# Fitting a Nanobody to a Greasy Patch Ringed by Charge

The target is the multiubiquitin domain-containing protein from unclassified *Hydrogenophaga*. The surface addressed here poses a mixed chemical problem. Its middle is largely hydrophobic, with Leu33, Ala37, Ala38, Val46, Val48 and Leu67 offering little to a polar side chain. Around that patch lie charged residues: Asp68, Asp70 and Glu75 on the acidic side, Lys15 and Arg74 on the basic side. A binder must cover the first group without leaving the second unanswered.

Target sequence: MTAENTSAAKDSDRKQVYKITIDKVHFDVLQPLISGAALLQLAGKVPVDQFGVYIKRKGAQPERIGLDEDVDLREPGVEHFVTLPLDQTEG

The binder is a nanobody, a single antibody domain that reaches its target mainly through three loops, CDR1, CDR2 and CDR3. Numbering runs sequentially along each chain.

Starting binder sequence: QVQLVESGGGLVQAGGSLRLSCAASGFTFSSKTMRWYRQAPGKEREWVAAIRSKNSRTYYADSVKGRFTISRDNAKNTVYLQMNSLKPEDTAVYYCNVGLIESSGYLTHYWGQGTQVTVSA

This is the structural model for those sequences.
Amino acid sequence: MTAENTSAAKDSDRKQVYKITIDKVHFDVLQPLISGAALLQLAGKVPVDQFGVYIKRKGAQPERIGLDEDVDLREPGVEHFVTLPLDQTEG
Amino acid sequence: QVQLVESGGGLVQAGGSLRLSCAASGFTFSSKTMRWYRQAPGKEREWVAAIRSKNSRTYYADSVKGRFTISRDNAKNTVYLQMNSLKPEDTAVYYCNVGLIESSGYLTHYWGQGTQVTVSA
């Protein structure tokens, strides 16, 4: 374990990067668990309570992610997201 | 004021157990996902575990799955991390975390000051 140091030492500097898209724009996420609010903020969709965020899976209808709901980027098919403005109805 | 105060750290031999606590105040605890992170010397802070509101679902980093258990007591505004089968590589400062959506509509993460866990060989 001496020739250039092990790959383990080098790997500590190359954190796992989760590559996703939000509205077809590419982003890097450095941890696997991310909330709907964090996705919206990452995509510049602020204030976050004025937008919905949805996971898009091949062959299925988009599924809405709650603002405090976490998705696990380690799971297959959790990679592509879309956002839509919420209807703003004056109360 | 949002406050998170971790406790329960200490020195323990490999194979031992510790239970960490995080007392929370200044927000509606029962409706928020609570998280544990840790940071070893010279390394980036890393996520360890999460528990959703109402104690309905838990999530773990692969390195701790099966050894650590996150739980919460909403009556005490406290989140726990039970750490079993501890290894020297679990040595770190452990942090409690919550993300809150401010009135401005921006997500802000809050952190405690941390509690030291040291696992001797």

In the starting model, the binder's Ile101 and Leu107, both in CDR3, covered hydrophobic target residues, while its Lys32 and Arg35 in CDR1 paired with the target's Asp68 and Asp70. The structures are predictions, and the verdicts on binding are drawn from interface scores computed on them; nothing here was measured. Each variant is compared with the working design, meaning the best design up to that point.

## 1. Leu107Phe

Leu107 sat in CDR3, with its side chain against the target's Ala37 and Ala38 and its backbone hydrogen-bonded to Gln41. The mutation replaced it with a larger, aromatic residue.

Relative to the working design, Leu107Phe was predicted to give an equivalent binder of the target, so Leu107 stayed. Phe107 kept all of the old contacts, although the pose shifted. Elsewhere, the binder's Trp47 came to rest on Arg74 and its Arg52 formed a salt bridge with Glu69. Phenylalanine is also large and hydrophobic, which probably explains why it could stand in for leucine.

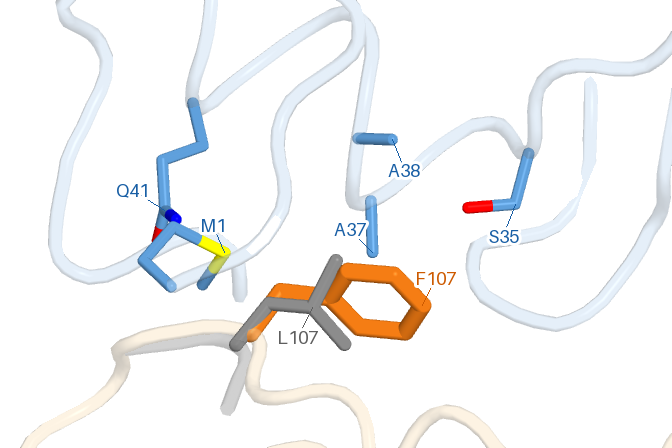
Leu107Phe, with the old side chain in gray, the new one in orange and target residues, including Ala37, Ala38 and Gln41, in blue. Only one of the repeated predictions is pictured each time, with dashes for its possible hydrogen bonds; the text follows the consensus of the predictions, so the two can differ.

## 2. Leu107Thr

The same CDR3 position was changed again, this time to a smaller residue carrying a hydroxyl group. At stake were the contacts with the target's Ala37 and Ala38 and the backbone hydrogen bond to Gln41.

Bottom line on Leu107Thr: much poorer predicted binding, and the working design was unchanged. The model gave no trustworthy placement for this variant, so its contacts cannot be read. Threonine's smaller, more polar side chain was probably a poor match for the two alanines.

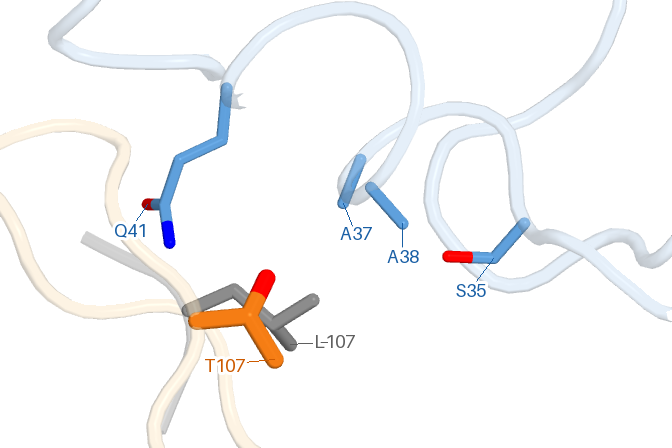
Leu107Thr, with the variant laid onto the working design's pose beside the target's Ala37, Ala38 and Gln41.

## 3. Ile101Ser

Ile101, also in CDR3, lay against three hydrophobic target residues: Ala37, Val48 and Leu67. The mutation put a small, polar serine in its place.

Relative to the working design, Ile101Ser was predicted to make the interaction with the target far weaker, and it was set aside. Ser101 only grazed Ala37 and Asp68. The binder's Arg35 and Arg52 gained hydrogen bonds to the backbone of Leu33 and Asp70, while Tyr37 lost its hydrogen bond to Gln31. The likely reason for the decline is the loss of hydrophobic cover, which the new polar contacts did not make up for.

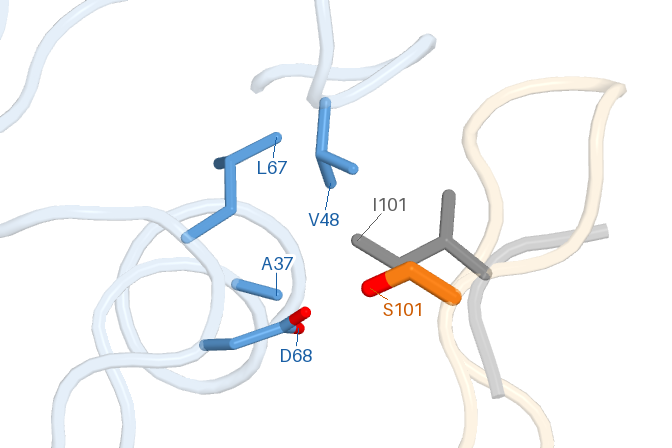
Ile101Ser, shown with the target's Ala37, Val48, Leu67 and Asp68.

## 4. Leu107Ile

Here Leu107, still resting on the target's Ala37 and Ala38 and hydrogen-bonded through its backbone to Gln41, was exchanged for its own isomer. Size and hydrophobicity were nearly unchanged; only the branching of the side chain differed.

The predicted change in binding for Leu107Ile was a decrease, a plain one, and leucine was retained. Ile107 kept the old contacts and added Gln41 to the surface it touched, as did the neighboring Tyr106. The contacts therefore do not explain the loss. Side-chain shape may matter here as well as greasiness.

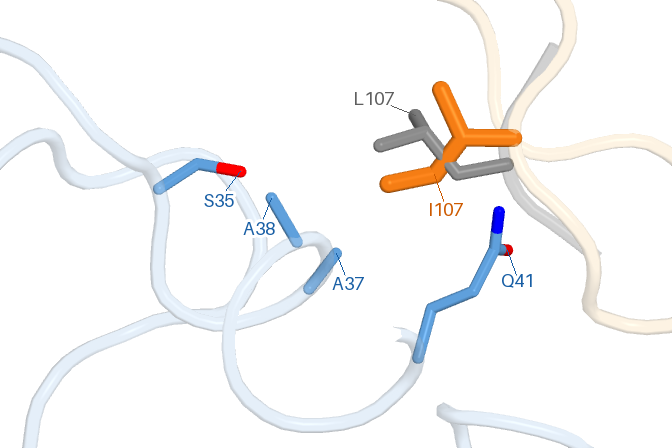
Leu107Ile, shown with the target's Ser35, Ala37, Ala38 and Gln41.

## 5. Arg35Lys

Arg35, in CDR1, formed a salt bridge with the target's Asp70. Lysine carries the same positive charge on a slimmer side chain.

Relative to the working design, Arg35Lys was predicted to give a better binder of the target, and it became the new working design. Lys35 held the same salt bridge with Asp70. The preserved charge fits the acidic partner, but the listed contacts do not show why lysine should surpass arginine.

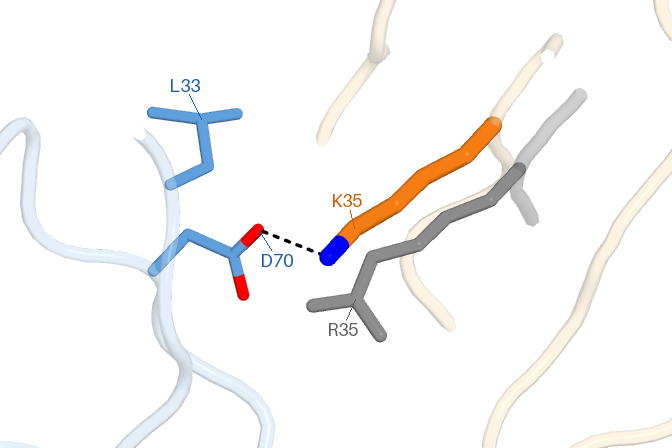
Arg35Lys, shown with the target's Leu33 and Asp70.

## 6. Thr33Val

Thr33, in CDR1, was tied closely to the target's Asp68. Its backbone hydrogen-bonded to that residue, and its side chain hydrogen-bonded to both the backbone and the side chain of the aspartate. Valine is close to threonine in size but has no hydroxyl group.

Bottom line on Thr33Val: much poorer predicted binding, so threonine stayed. All the hydrogen bonds to Asp68 disappeared, leaving Val33 with a marginal contact to Asp70. The loss of the hydroxyl beside an acidic residue is the likely cause.

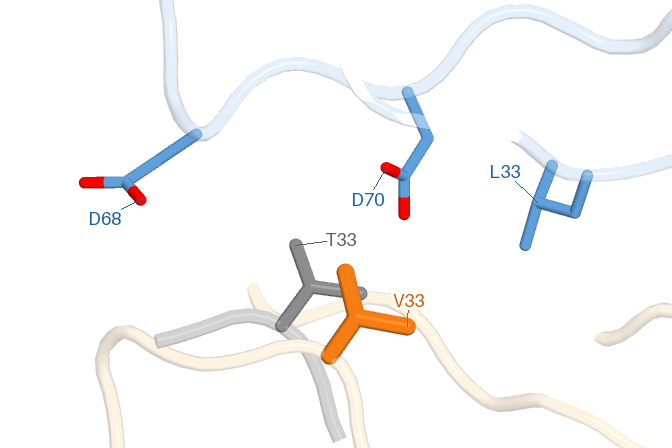
Thr33Val, shown with the target's Leu33, Asp68 and Asp70.

## 7. Gly105Ser

Gly105, in CDR3, met the target through its backbone, which hydrogen-bonded to the backbone of Val48. Serine added a small polar side chain.

Relative to the working design, Gly105Ser was predicted to make the interaction with the target far weaker, and it was not carried forward. Yet the backbone hydrogen bond survived, and Ser105 gained contact with Pro47 and a hydrogen bond to Asp49. On contacts alone, the variant should have looked no worse. Perhaps there was a cost to placing any side chain at this spot, but the contacts do not reveal one.

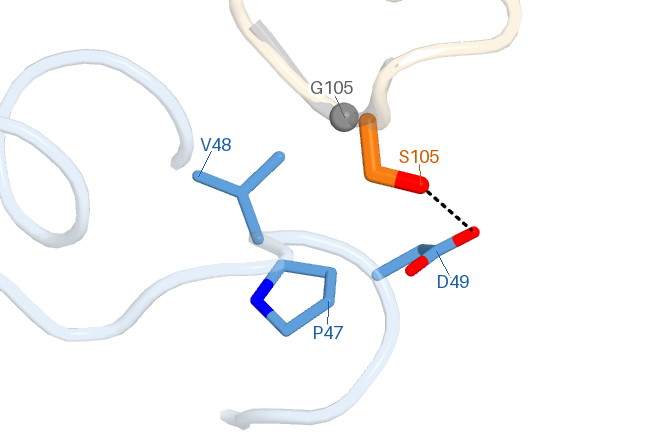
Gly105Ser, shown with the target's Pro47, Val48 and Asp49.

## 8. Gly99Asn

Gly99, near the start of CDR3, made only a slight contact with the target's Asp68. Asparagine brought a larger, polar side chain.

The predicted change in binding for Gly99Asn was a decrease, again a plain one, and glycine was kept. Asn99 had no lasting contact with the target, while the binder's Glu44 moved against Lys15. So little was lost at the interface that the contacts do not account for the result; the added bulk may have disturbed the loop itself.

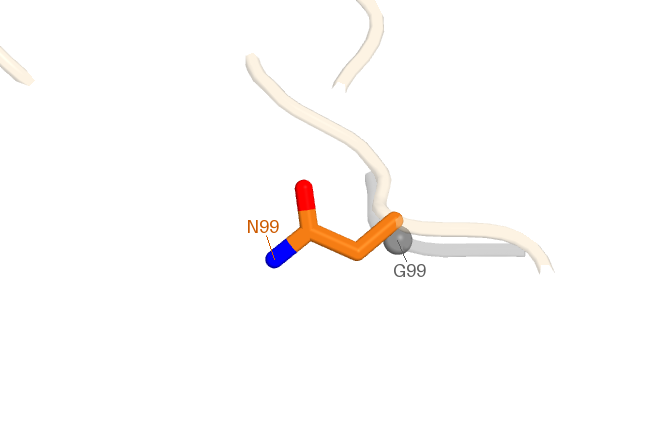
Gly99Asn, at a position with no target residue close enough to be drawn.

## 9. Tyr59Val

Tyr59, in CDR2, laid its aromatic ring on the target's Leu33. Valine is hydrophobic too, but much smaller and not aromatic.

Relative to the working design, Tyr59Val was predicted to give a poorer binder of the target, and tyrosine remained. Val59 still touched Leu33, but the nearby Arg57 lost its salt bridge with Glu75. The smaller side chain probably covered Leu33 less well, though the lost salt bridge may also have contributed.

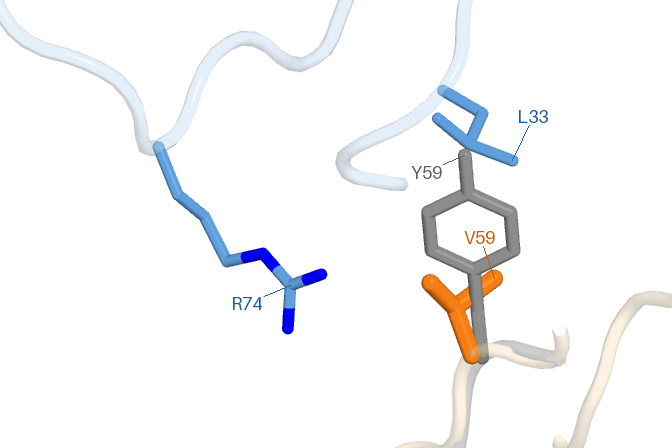
Tyr59Val, with the old binder laid onto the new pose near the target's Leu33 and Arg74.

## 10. Leu107Val

Leu107 was still in the working design, against the target's Ala37 and Ala38 with its backbone bonded to Gln41. Valine kept the hydrophobic character but shortened the side chain.

Bottom line on Leu107Val: much poorer predicted binding, and leucine stayed in place. Val107 kept the hydrogen bond to Gln41 and the contact with Ala37 but no longer reached Ala38. The shorter side chain probably left part of the hydrophobic surface uncovered.

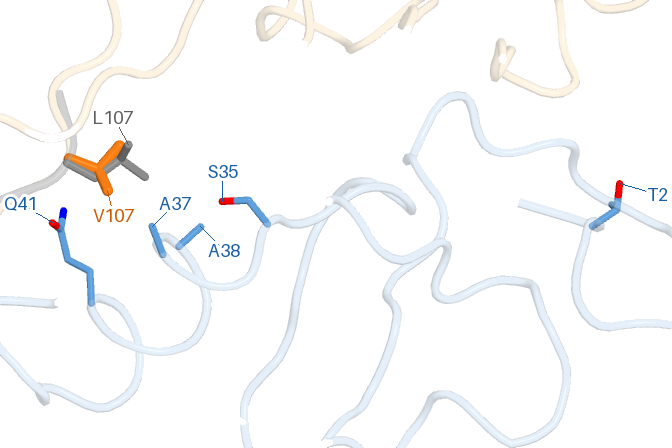
Leu107Val, shown with the target's Ala37, Ala38 and Gln41 among other nearby residues.

## 11. Tyr106Trp

Tyr106, in CDR3, lay against the target's Val46. Tryptophan offered a larger aromatic surface at the same place.

Relative to the working design, Tyr106Trp was predicted to make the interaction with the target neither stronger nor weaker, so tyrosine was kept. Trp106 still covered Val46 and also touched Gln41. Both residues are large and aromatic, which may be what matters here; the extra contact brought no predicted gain.

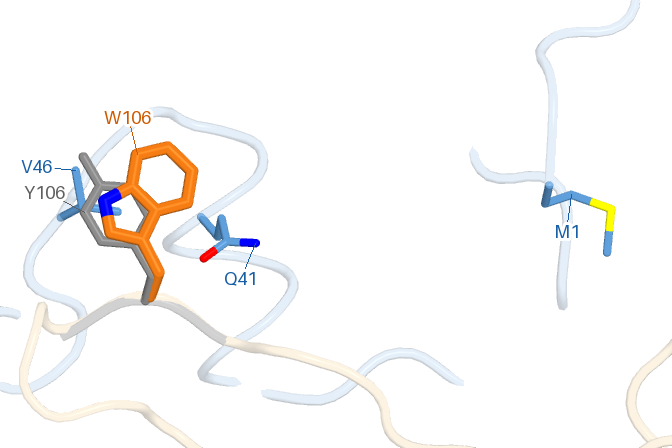
Tyr106Trp, shown with the target's Met1, Gln41 and Val46.

## 12. His109Tyr

His109, toward the end of CDR3, had no lasting contact with the target. Tyrosine replaced its ring with a larger aromatic one.

The predicted change in binding for His109Tyr was an increase, a plain one, and the mutation joined Arg35Lys in the working design. Tyr109 made only a fleeting contact with Ala38. That is too little to explain the gain, whose source remains unclear.

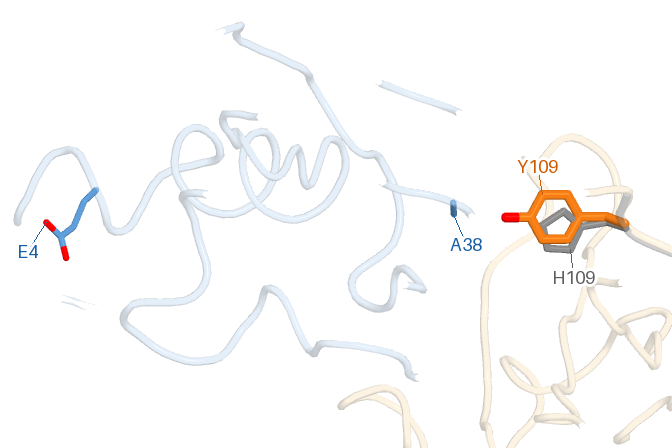
His109Tyr, shown with the target's Glu4 and Ala38.

## 13. Tyr59His

This variant returned to Tyr59 in CDR2, whose ring covered the target's Leu33. Histidine is also aromatic but smaller and more polar.

Relative to the working design, Tyr59His was predicted to give a poorer binder of the target, and it was dropped. His59 stayed against Leu33, and the binder's Arg52 gained contact with Asp70, including a hydrogen bond to its backbone. Thr33, however, lost all its hydrogen bonds to Asp68. A smaller, more polar ring is probably a weaker partner for leucine, but that loss at Thr33 may have mattered as much.

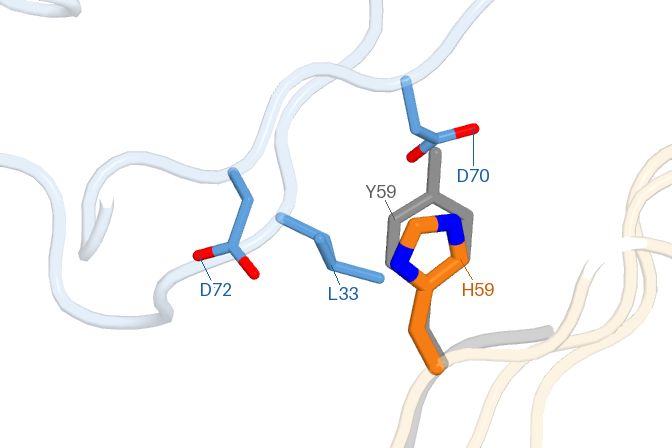
Tyr59His, shown with the target's Leu33, Asp70 and Asp72.

## 14. Arg52Ser

In the working design, Arg52 of CDR2 formed a salt bridge with the target's Glu69. Serine is short and uncharged, so the mutation gave up that pairing.

Bottom line on Arg52Ser: improved predicted binding, by a plain margin, and the variant became the working design. Ser52 had no lasting contact with the target. Elsewhere, the binder's Glu44 formed a salt bridge with Lys15, which may have offset the lost one, although the contacts do not fully explain a net gain.

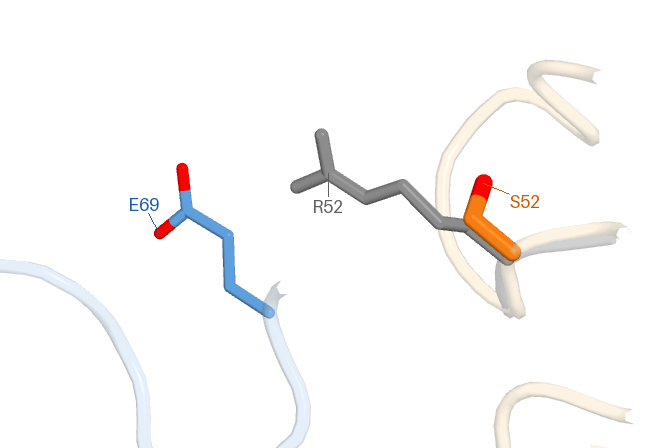
Arg52Ser, shown with the target's Glu69.

## 15. Gly105Ile

Gly105, in CDR3, still joined the target through a hydrogen bond between its backbone and that of Val48. Isoleucine introduced a bulky hydrophobic side chain.

Relative to the working design, Gly105Ile was predicted to make the interaction with the target far weaker, and glycine was retained. Ile105 preserved the backbone hydrogen bond and gained contact with Pro47, while the binder's Ser104 hydrogen-bonded to Asp49. As with serine, added contacts came with a large predicted loss, which suggests that a side chain of either kind is unwelcome here.

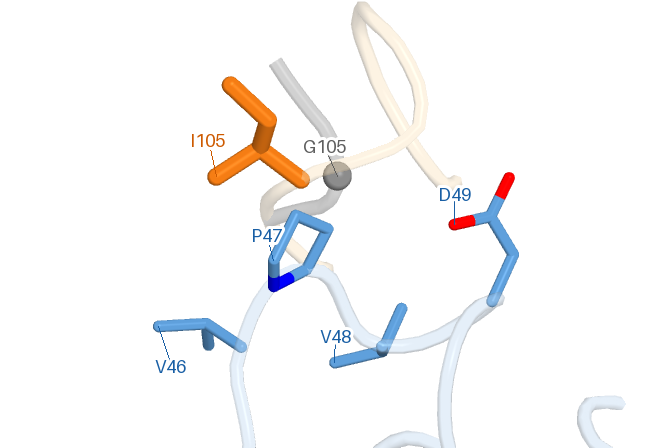
Gly105Ile, shown with the target's Val46, Pro47, Val48 and Asp49.

## 16. Leu107Gly

Leu107 continued to cover the target's Ala37 and Ala38, with its backbone bonded to Gln41. Glycine removed the side chain altogether.

The predicted change in binding for Leu107Gly was a large decrease, and the working design stood. No dependable pose emerged, so the new contacts are unknown. The loss of the entire hydrophobic side chain is the likely reason.

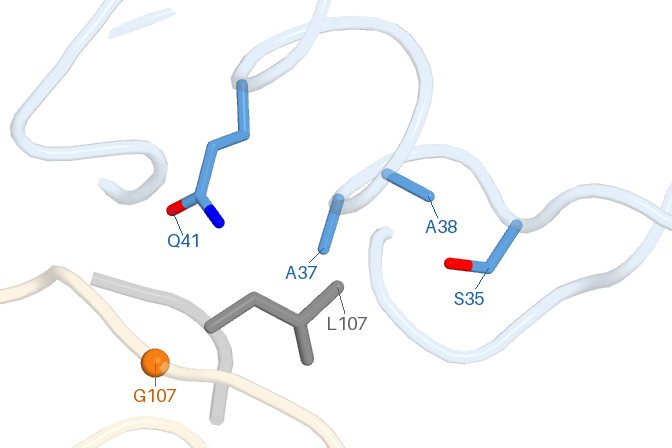
Leu107Gly, with the variant laid onto the working design's pose beside the target's Ala37, Ala38 and Gln41.

## The final design

The best design carried Arg35Lys/His109Tyr/Arg52Ser and was predicted to bind far better than the starting binder. Its modelled interface was confident, with Ile101 and Leu107 on the hydrophobic patch, Thr33 bonded to Asp68 and Lys35 paired with Asp70.

Final binder sequence: QVQLVESGGGLVQAGGSLRLSCAASGFTFSSKTMKWYRQAPGKEREWVAAISSKNSRTYYADSVKGRFTISRDNAKNTVYLQMNSLKPEDTAVYYCNVGLIESSGYLTYYWGQGTQVTVSA

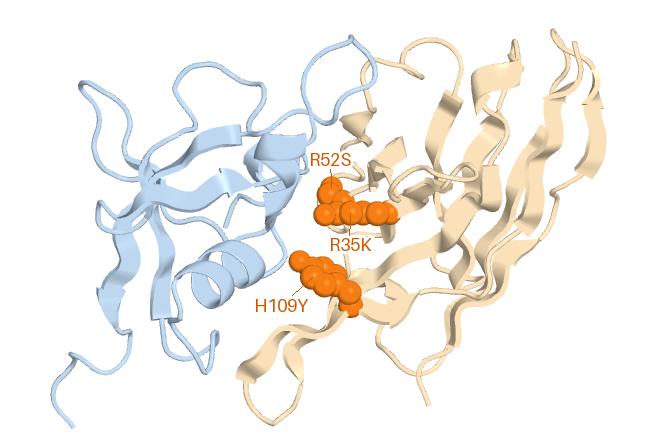
The whole final complex, with the target in pale blue, the binder in pale orange and the side chains that differ from the start as orange spheres.

## What this target wants from a binder

The predictions favor a large hydrophobic side chain at binder position 107, facing the target's Ala37 and Ala38. Leucine and phenylalanine were equivalent; isoleucine was poorer, and valine, threonine and glycine were much poorer. Position 101 likewise favors isoleucine over serine against Ala37, Val48 and Leu67. Tyrosine is preferred at position 59, over Leu33, to both valine and histidine, while position 106, beside Val46, accepts tyrosine or tryptophan equally.

At the acidic edge, position 33 favors threonine, which can hydrogen-bond to Asp68 where valine cannot. Position 35 favors a positive charge facing Asp70, with lysine predicted to be better than arginine. A salt bridge is not always worth keeping, however: serine was favored over arginine at position 52 despite the lost pairing with Glu69.

Position 105 is best left as glycine, since both side chains tried there were predicted to be costly even as they added contacts. Glycine was also favored over asparagine at position 99, and tyrosine over histidine at position 109, though the contacts explain neither preference. The predictions thus advise against polar or shortened side chains over the hydrophobic patch, and against judging a mutation by the number of contacts it gains.